A phenylalanine on a loop near the N terminus marked the binding site on the target, a MerR family transcriptional regulator from a Chloroflexota bacterium. Beside it lay helical valine and isoleucine side chains, bordered by polar residues. A 92-residue minibinder covered this surface with its strands and loops. All structures and binding effects described here were inferred by computation rather than observed.

Target sequence: MTNLPQDEPLFQISVVSKIIGIHQQTIRSYERMGFVRPARSNGNTRLFSSRDIDQIGQIVSWISDLGLNLAGVEVMLRMQTQINDLETKTRSLEEENARLRQQIDPPNSHRMDNDDDQEFGANFLKRFQ

Starting binder sequence: EFKEEAKVEKISNGLYRFILPMERDGKEVLLNVFAKRLRSPGSKRKEWTVFLVAPDGREILSSDQFSPEELEAIARIARKYVGENVRIKLIR

This is the structural model for those sequences.
Amino acid sequence: MTNLPQDEPLFQISVVSKIIGIHQQTIRSYERMGFVRPARSNGNTRLFSSRDIDQIGQIVSWISDLGLNLAGVEVMLRMQTQINDLETKTRSLEEENARLRQQIDPPNSHRMDNDDDQEFGANFLKRFQ
Amino acid sequence: EFKEEAKVEKISNGLYRFILPMERDGKEVLLNVFAKRLRSPGSKRKEWTVFLVAPDGREILSSDQFSPEELEAIARIARKYVGENVRIKLIR
Repeated sequence: MTNLPQDEPLFQISVVSKIIGIHQQTIRSYERMGFVRPARSNGNTRLFSSRDIDQIGQIVSWISDLGLNLAGVEVMLRMQTQINDLETKTRSLEEENARLRQQIDPPNSHRMDNDDDQEFGANFLKRFQ
Repeated sequence: EFKEEAKVEKISNGLYRFILPMERDGKEVLLNVFAKRLRSPGSKRKEWTVFLVAPDGREILSSDQFSPEELEAIARIARKYVGENVRIKLIR
């Protein structure tokens, strides 16, 4: 079986507060600012995923380690979104390129493209996932 | 005692989540364990804090609910992924 899904909403705010080490009201304010969007249960209780917990922790780190104010955090989140979008598009284009190459250059052709910079791109993507 | 290899999610360089099957009252339950790296201004050693989370995600479980053998096994599993050169602190 596979690893745990990072997007599964499971953890209540009190657990997140303890893991990250910030007050629940701070977490609520981040939600109000749009920095995190936890799911809601049938009882309207906030449920945070592992990805949500990581994002909250990263926001806290930006403020504590880099001295960012909340406007700076908003810029960082916007840039993170742009990077994630670009990485997704890059992966999609790489897949399409590989498919098109097979149509033009049949699979039994020998190619020496194995040392492309794809390893760098994959490492960059892991930084944000 | 733990019967299966832990399922592991590396969430980030400073945060891991483990799912550990264990038996409670004759039933198998899945314990969520978080290992989070602490910042320690007075020390260069990497220190990790371990949080034991109820299977339903609603609460942090006290380390007092576990035997010393269970706590040592949890710490050993965590060190496998976060490194043996770090101190692990369990939260009560």

Each variant was made from, and compared with, the best design so far, called the template. Mutations always refer to the binder, and target residues are identified as such.

## Variant 1: R17N+F34Y+D56Y

R17 lay against target F11 and hydrogen-bonded to target S50, F34 contacted target F11, I19 and I53, and D56 grazed target L10. Together, the mutations made predicted binding far worse. No reliable pose emerged, and the loss could not be assigned to one change.

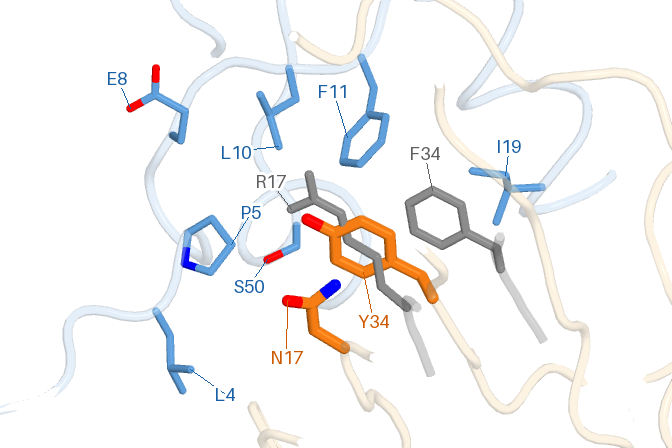
F34Y and R17N near target F11, I19 and S50, with old side chains in gray, new ones in orange and target residues in blue. Here and below, any dashes link polar atoms that lie close in one sampled model; some don't hold up in repeat predictions, and the text doesn't count them.

## Variant 2: V8Y+S12H+V53W

V8 brushed target N3, S12 hydrogen-bonded to target D54, and V53 rested on target F11 and V15. This variant was predicted to be a much poorer binder than the template. It could not be placed with confidence; tryptophan may have crowded the space that valine filled, or histidine may have disrupted the hydrogen bond.

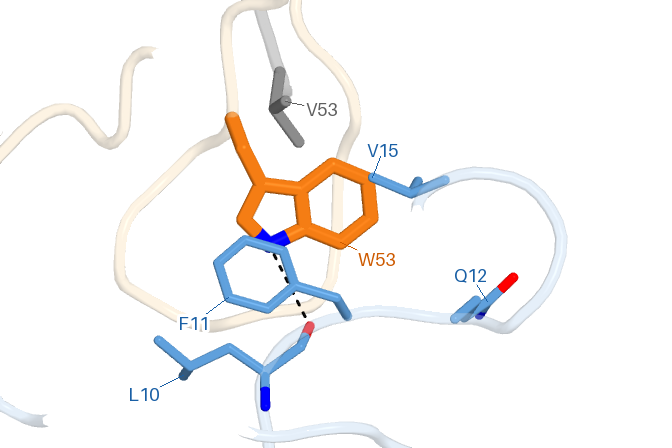
V53W beside target F11 and V15.

## Variant 3: R17Y

R17, on the second strand, contacted target F11 and S50. The computed consequence of R17Y was stronger binding, and the variant became the template. Tyrosine packed against both residues without the former hydrogen bond. Binder F34 also reached target S50, while binder E9 lost its hydrogen bond there. A rigid ring probably complemented target F11 better than flexible, charged arginine.

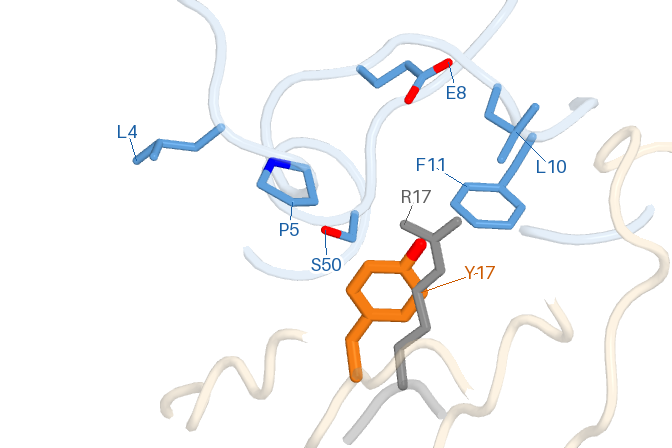
R17Y with target F11 and S50.

## Variant 4: S12N+F51Y+P55L

S12 bonded to target D54, F51 lay across target K18 and I19, and P55 skirted target L10. The predicted verdict was strongly destabilizing for binding. Without a dependable pose, a longer polar side chain, an added hydroxyl and the loss of a loop-stiffening proline all remained possible causes.

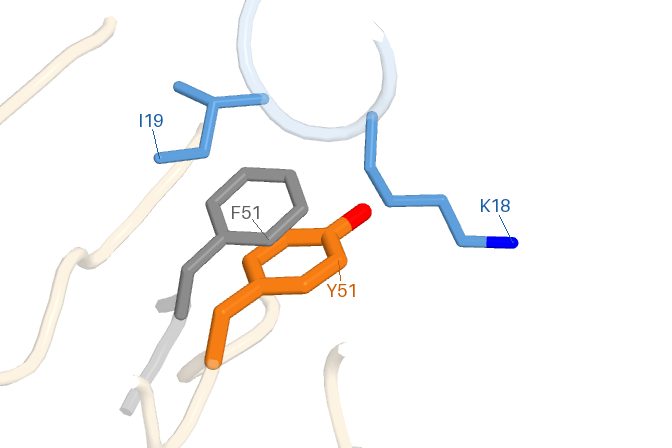
F51Y next to target K18 and I19.

## Variant 5: Y17F+D56L+I60L

Y17 contacted target F11 and S50, D56 lightly touched target L10, and I60 sat against target V15 and K18. The computational assessment was highly unfavorable. No trustworthy complex resulted. Because two loop mutations accompanied Y17F, this did not establish a need for the tyrosine hydroxyl.

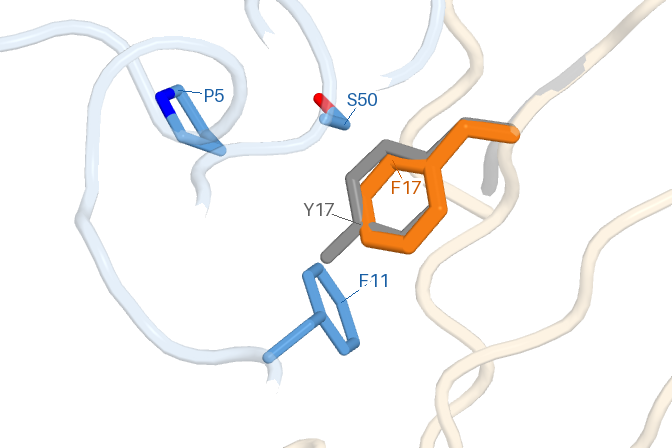
Y17F near target P5, F11 and S50, with the variant laid onto the earlier design's pose.

## Variant 6: E9A+I11L+A75K

On the first strand, E9 contacted target Q6 and I11 contacted target D54; helical A75 had no lasting target contact. The predicted effect on binding was favorable, and this variant became the template.

A9 and L11 kept the same partners, and K75 made no steady contact. Binder S12 gained a backbone hydrogen bond to target D54, and binder Y17 and I19 gained packing against target L4, while binder K36 stopped packing against target I20. The strand may have settled more snugly, or a less negative binder may have suited the acidic residues nearby, but no mutation was isolated.

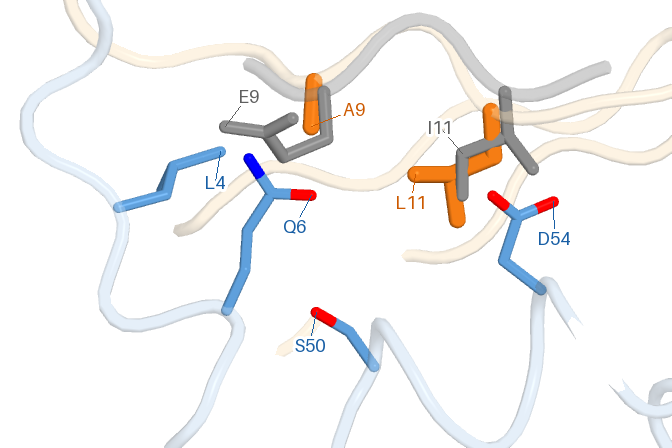
I11L and E9A among target L4, Q6, S50 and D54.

## Variant 7: I60V

I60, in a loop, rested against target V15 and K18. With valine in its place, predicted binding held, and the template was retained. V60 reached both partners, suggesting that the extra carbon of isoleucine contributed little.

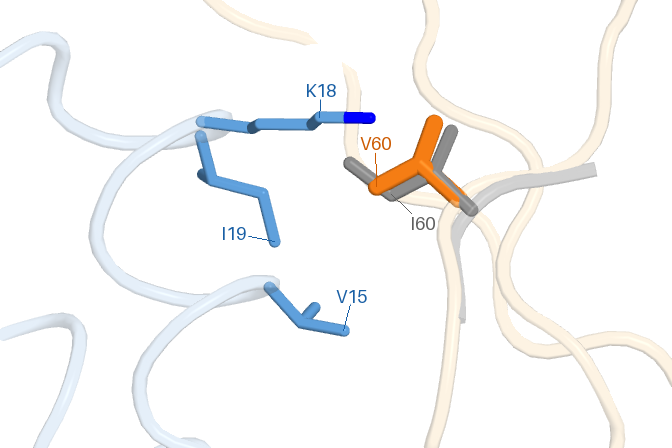
I60V beside target V15, K18 and I19.

## Variant 8: V8A+N32H+I60V

V8 grazed target L4, N32 lay against target F11, and I60 met target V15 and K18. The variant was predicted to bind about as well as the template, which stayed in place. A8 brushed target T2 and L4, while H32 and V60 preserved the existing contacts, which probably explained the tolerance.

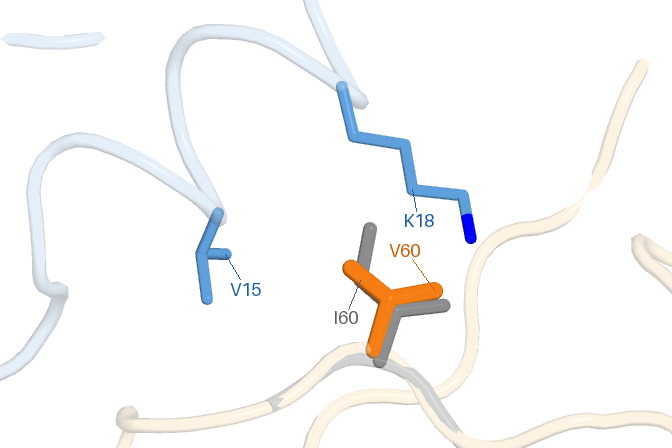
I60V with target V15 and K18, with the old binder laid onto the new pose.

## Variant 9: K36F

K36, on the third strand, hydrogen-bonded to the backbone of target I19 and I20. The modelled consequence of K36F was weaker binding. Phenylalanine made only glancing contact with either residue. Although both target side chains were hydrophobic, this position apparently needed a donor for their backbone carbonyls, which phenylalanine could not supply.

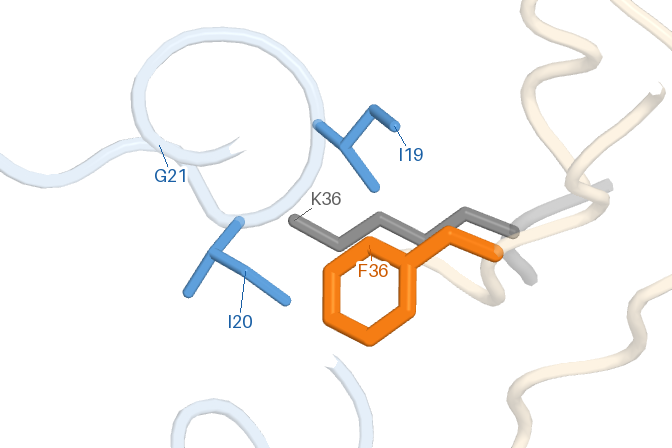
K36F near target I19, I20 and G21.

## Variant 10: A6R+N32R+R39Y

A6 had no steady partner, N32 contacted target F11, and R39 formed a salt bridge with target D65. The computed verdict was neutral for binding, leaving the template unchanged.

R32 formed a salt bridge with target E8 and packed against target L10 and F11, whereas R6 and Y39 made no lasting contact. Binder K7, L11 and N13 gained contacts with target P5, S50 and the G57 backbone, respectively. However, binder Y17 and I19 lost target L4, and binder I19 also lost target P5. Gains and losses may have cancelled.

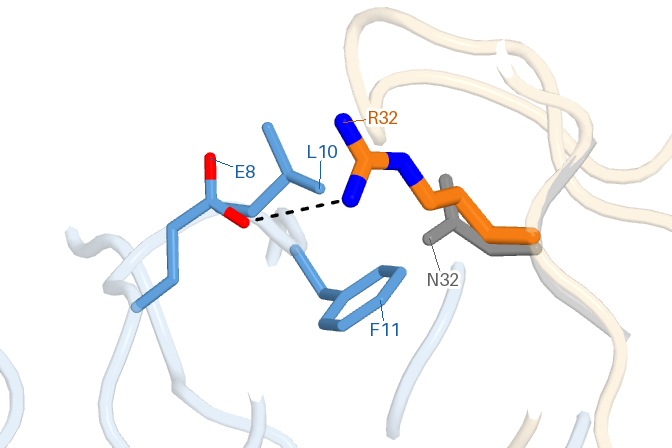
N32R with target E8, L10 and F11.

## Variant 11: K7V+F34K+V53W

K7 brushed target L4, F34 contacted target F11, I19, S50 and I53, and V53 met target F11 and V15. The prediction for binding was sharply unfavorable. No credible pose was found. Placing a charge in the hydrophobic patch was a plausible cause, as was V53W, which had also featured in variant 2.

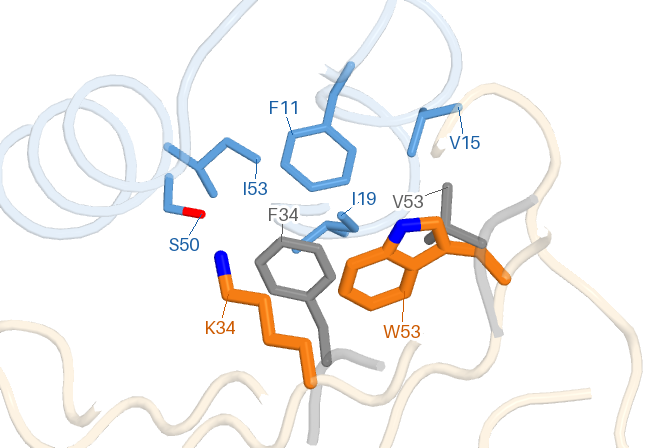
F34K and V53W facing target F11, V15, I19 and I53.

## Variant 12: N32M+F34L+F51Y

N32 and F34 shared target F11, while F34 and F51 shared target I19, and F51 also reached target K18. The predicted effect was a large loss of binding. The complex could not be modelled reliably. Leucine may have underfilled the space left by F34, although F51Y, shared with variant 4, was equally suspect.

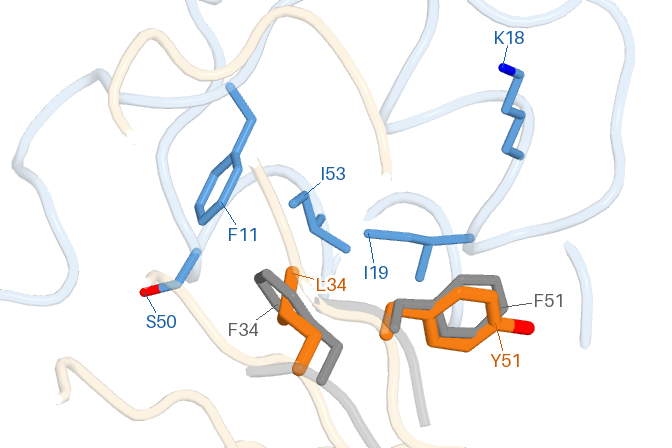
F34L and F51Y against target F11, K18, I19 and I53.

## Variant 13: A6H+R39Y+I60V

A6 lacked a steady partner, R39 paired with target D65, and I60 contacted target V15 and K18. Under these mutations, computed binding stayed about level, and the template was kept. V60 preserved its contacts, while H6 and Y39 had none that persisted. The salt bridge thus appeared dispensable, perhaps because solvent exposure limited its value.

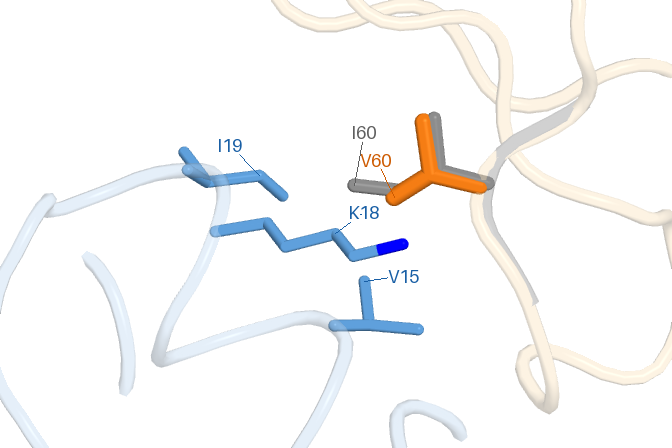
I60V alongside target V15, K18 and I19.

## Variant 14: A9N+F34Y+P55A

A9 contacted target Q6, F34 sat among target F11, I19, S50 and I53, and P55 grazed target L10. The variant was predicted to be a worse binder than the template. N9 added contact with target L4, and A55 still brushed target L10, but Y34 lost target S50 and binder I19 lost target P5. The added hydroxyl may have fitted poorly in this largely nonpolar patch, although its effect was not isolated.

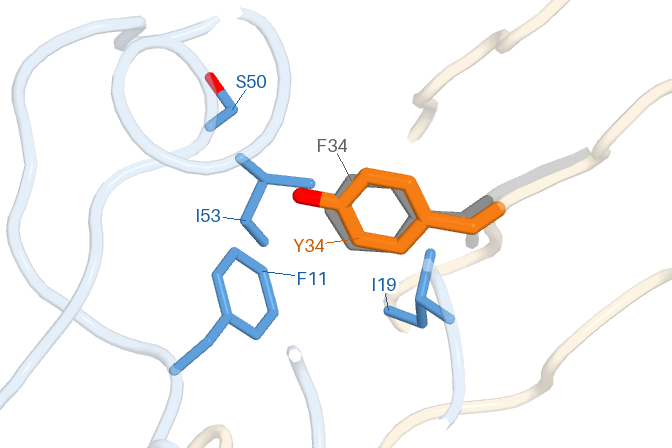
F34Y among target F11, I19, S50 and I53.

## Variant 15: R58S

R58, in a loop, lay against target Q12. After the change to serine, predicted binding was preserved, and the template remained. S58 only skimmed target Q12, S14 and V15, suggesting that the long arginine side chain had added little.

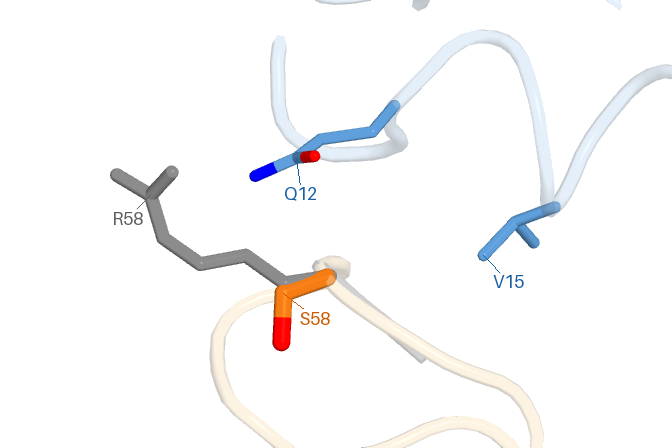
R58S near target Q12 and V15.

## Variant 16: N32H

N32, on the third strand, contacted target F11. Evaluated alone, N32H was predicted to be neutral and was not carried forward. Histidine kept the same contact, in agreement with variant 8; an aromatic ring apparently offered no advantage here.

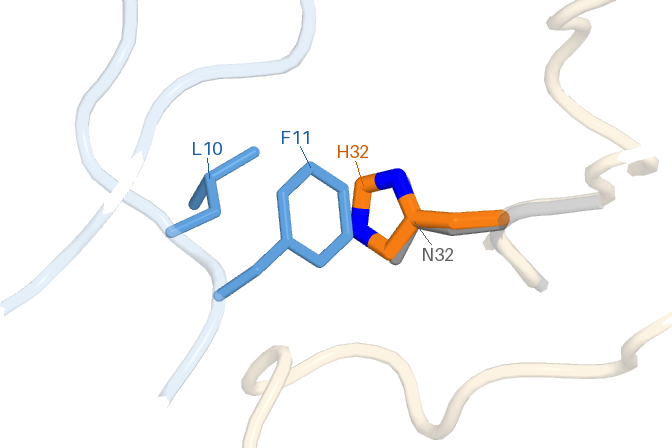
N32H beside target L10 and F11.

## The final design and the demands of the target

The best design was variant 6, which carried E9A+I11L+R17Y+A75K relative to the start. It had better predicted binding than the starting binder and a confidently modelled interface.

Final binder sequence: EFKEEAKVAKLSNGLYYFILPMERDGKEVLLNVFAKRLRSPGSKRKEWTVFLVAPDGREILSSDQFSPEELEAIKRIARKYVGENVRIKLIR

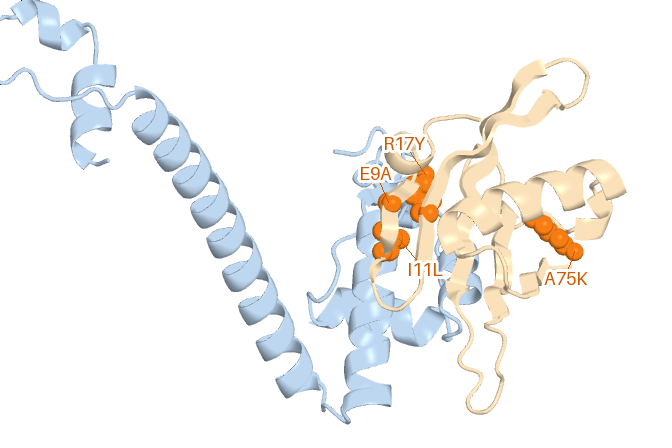
The final complex, with the target in pale blue, the binder in pale orange and side chains differing from the start as orange spheres.

The predictions favored close nonpolar coverage of target F11, V15, I19 and I53. This came from aromatic rings at binder positions 17, 34 and 51, a compact valine at 53, and isoleucine or valine at 60. Tyrosine at 17 was the only mutation to improve predicted binding alone, and in the final design it joined binder I19 against target L4. Alanine at 9, leucine at 11 and lysine at 75 were favored as a group.

Around this patch, the favored design kept hydrogen bonds from binder K36 to the backbone of target I19 and I20, from binder S12 to target D54, and between the backbones of binder G57 and target Q12. Binder positions 32, 39 and 58 tolerated substitution, and a new salt bridge brought no net predicted gain.

The predictions argued most directly against replacing the donor at binder position 36 with phenylalanine. They also discouraged replacing binder S12 or F34, adding a hydroxyl at 51 and placing tryptophan at 53, although those changes were only examined in combination with others.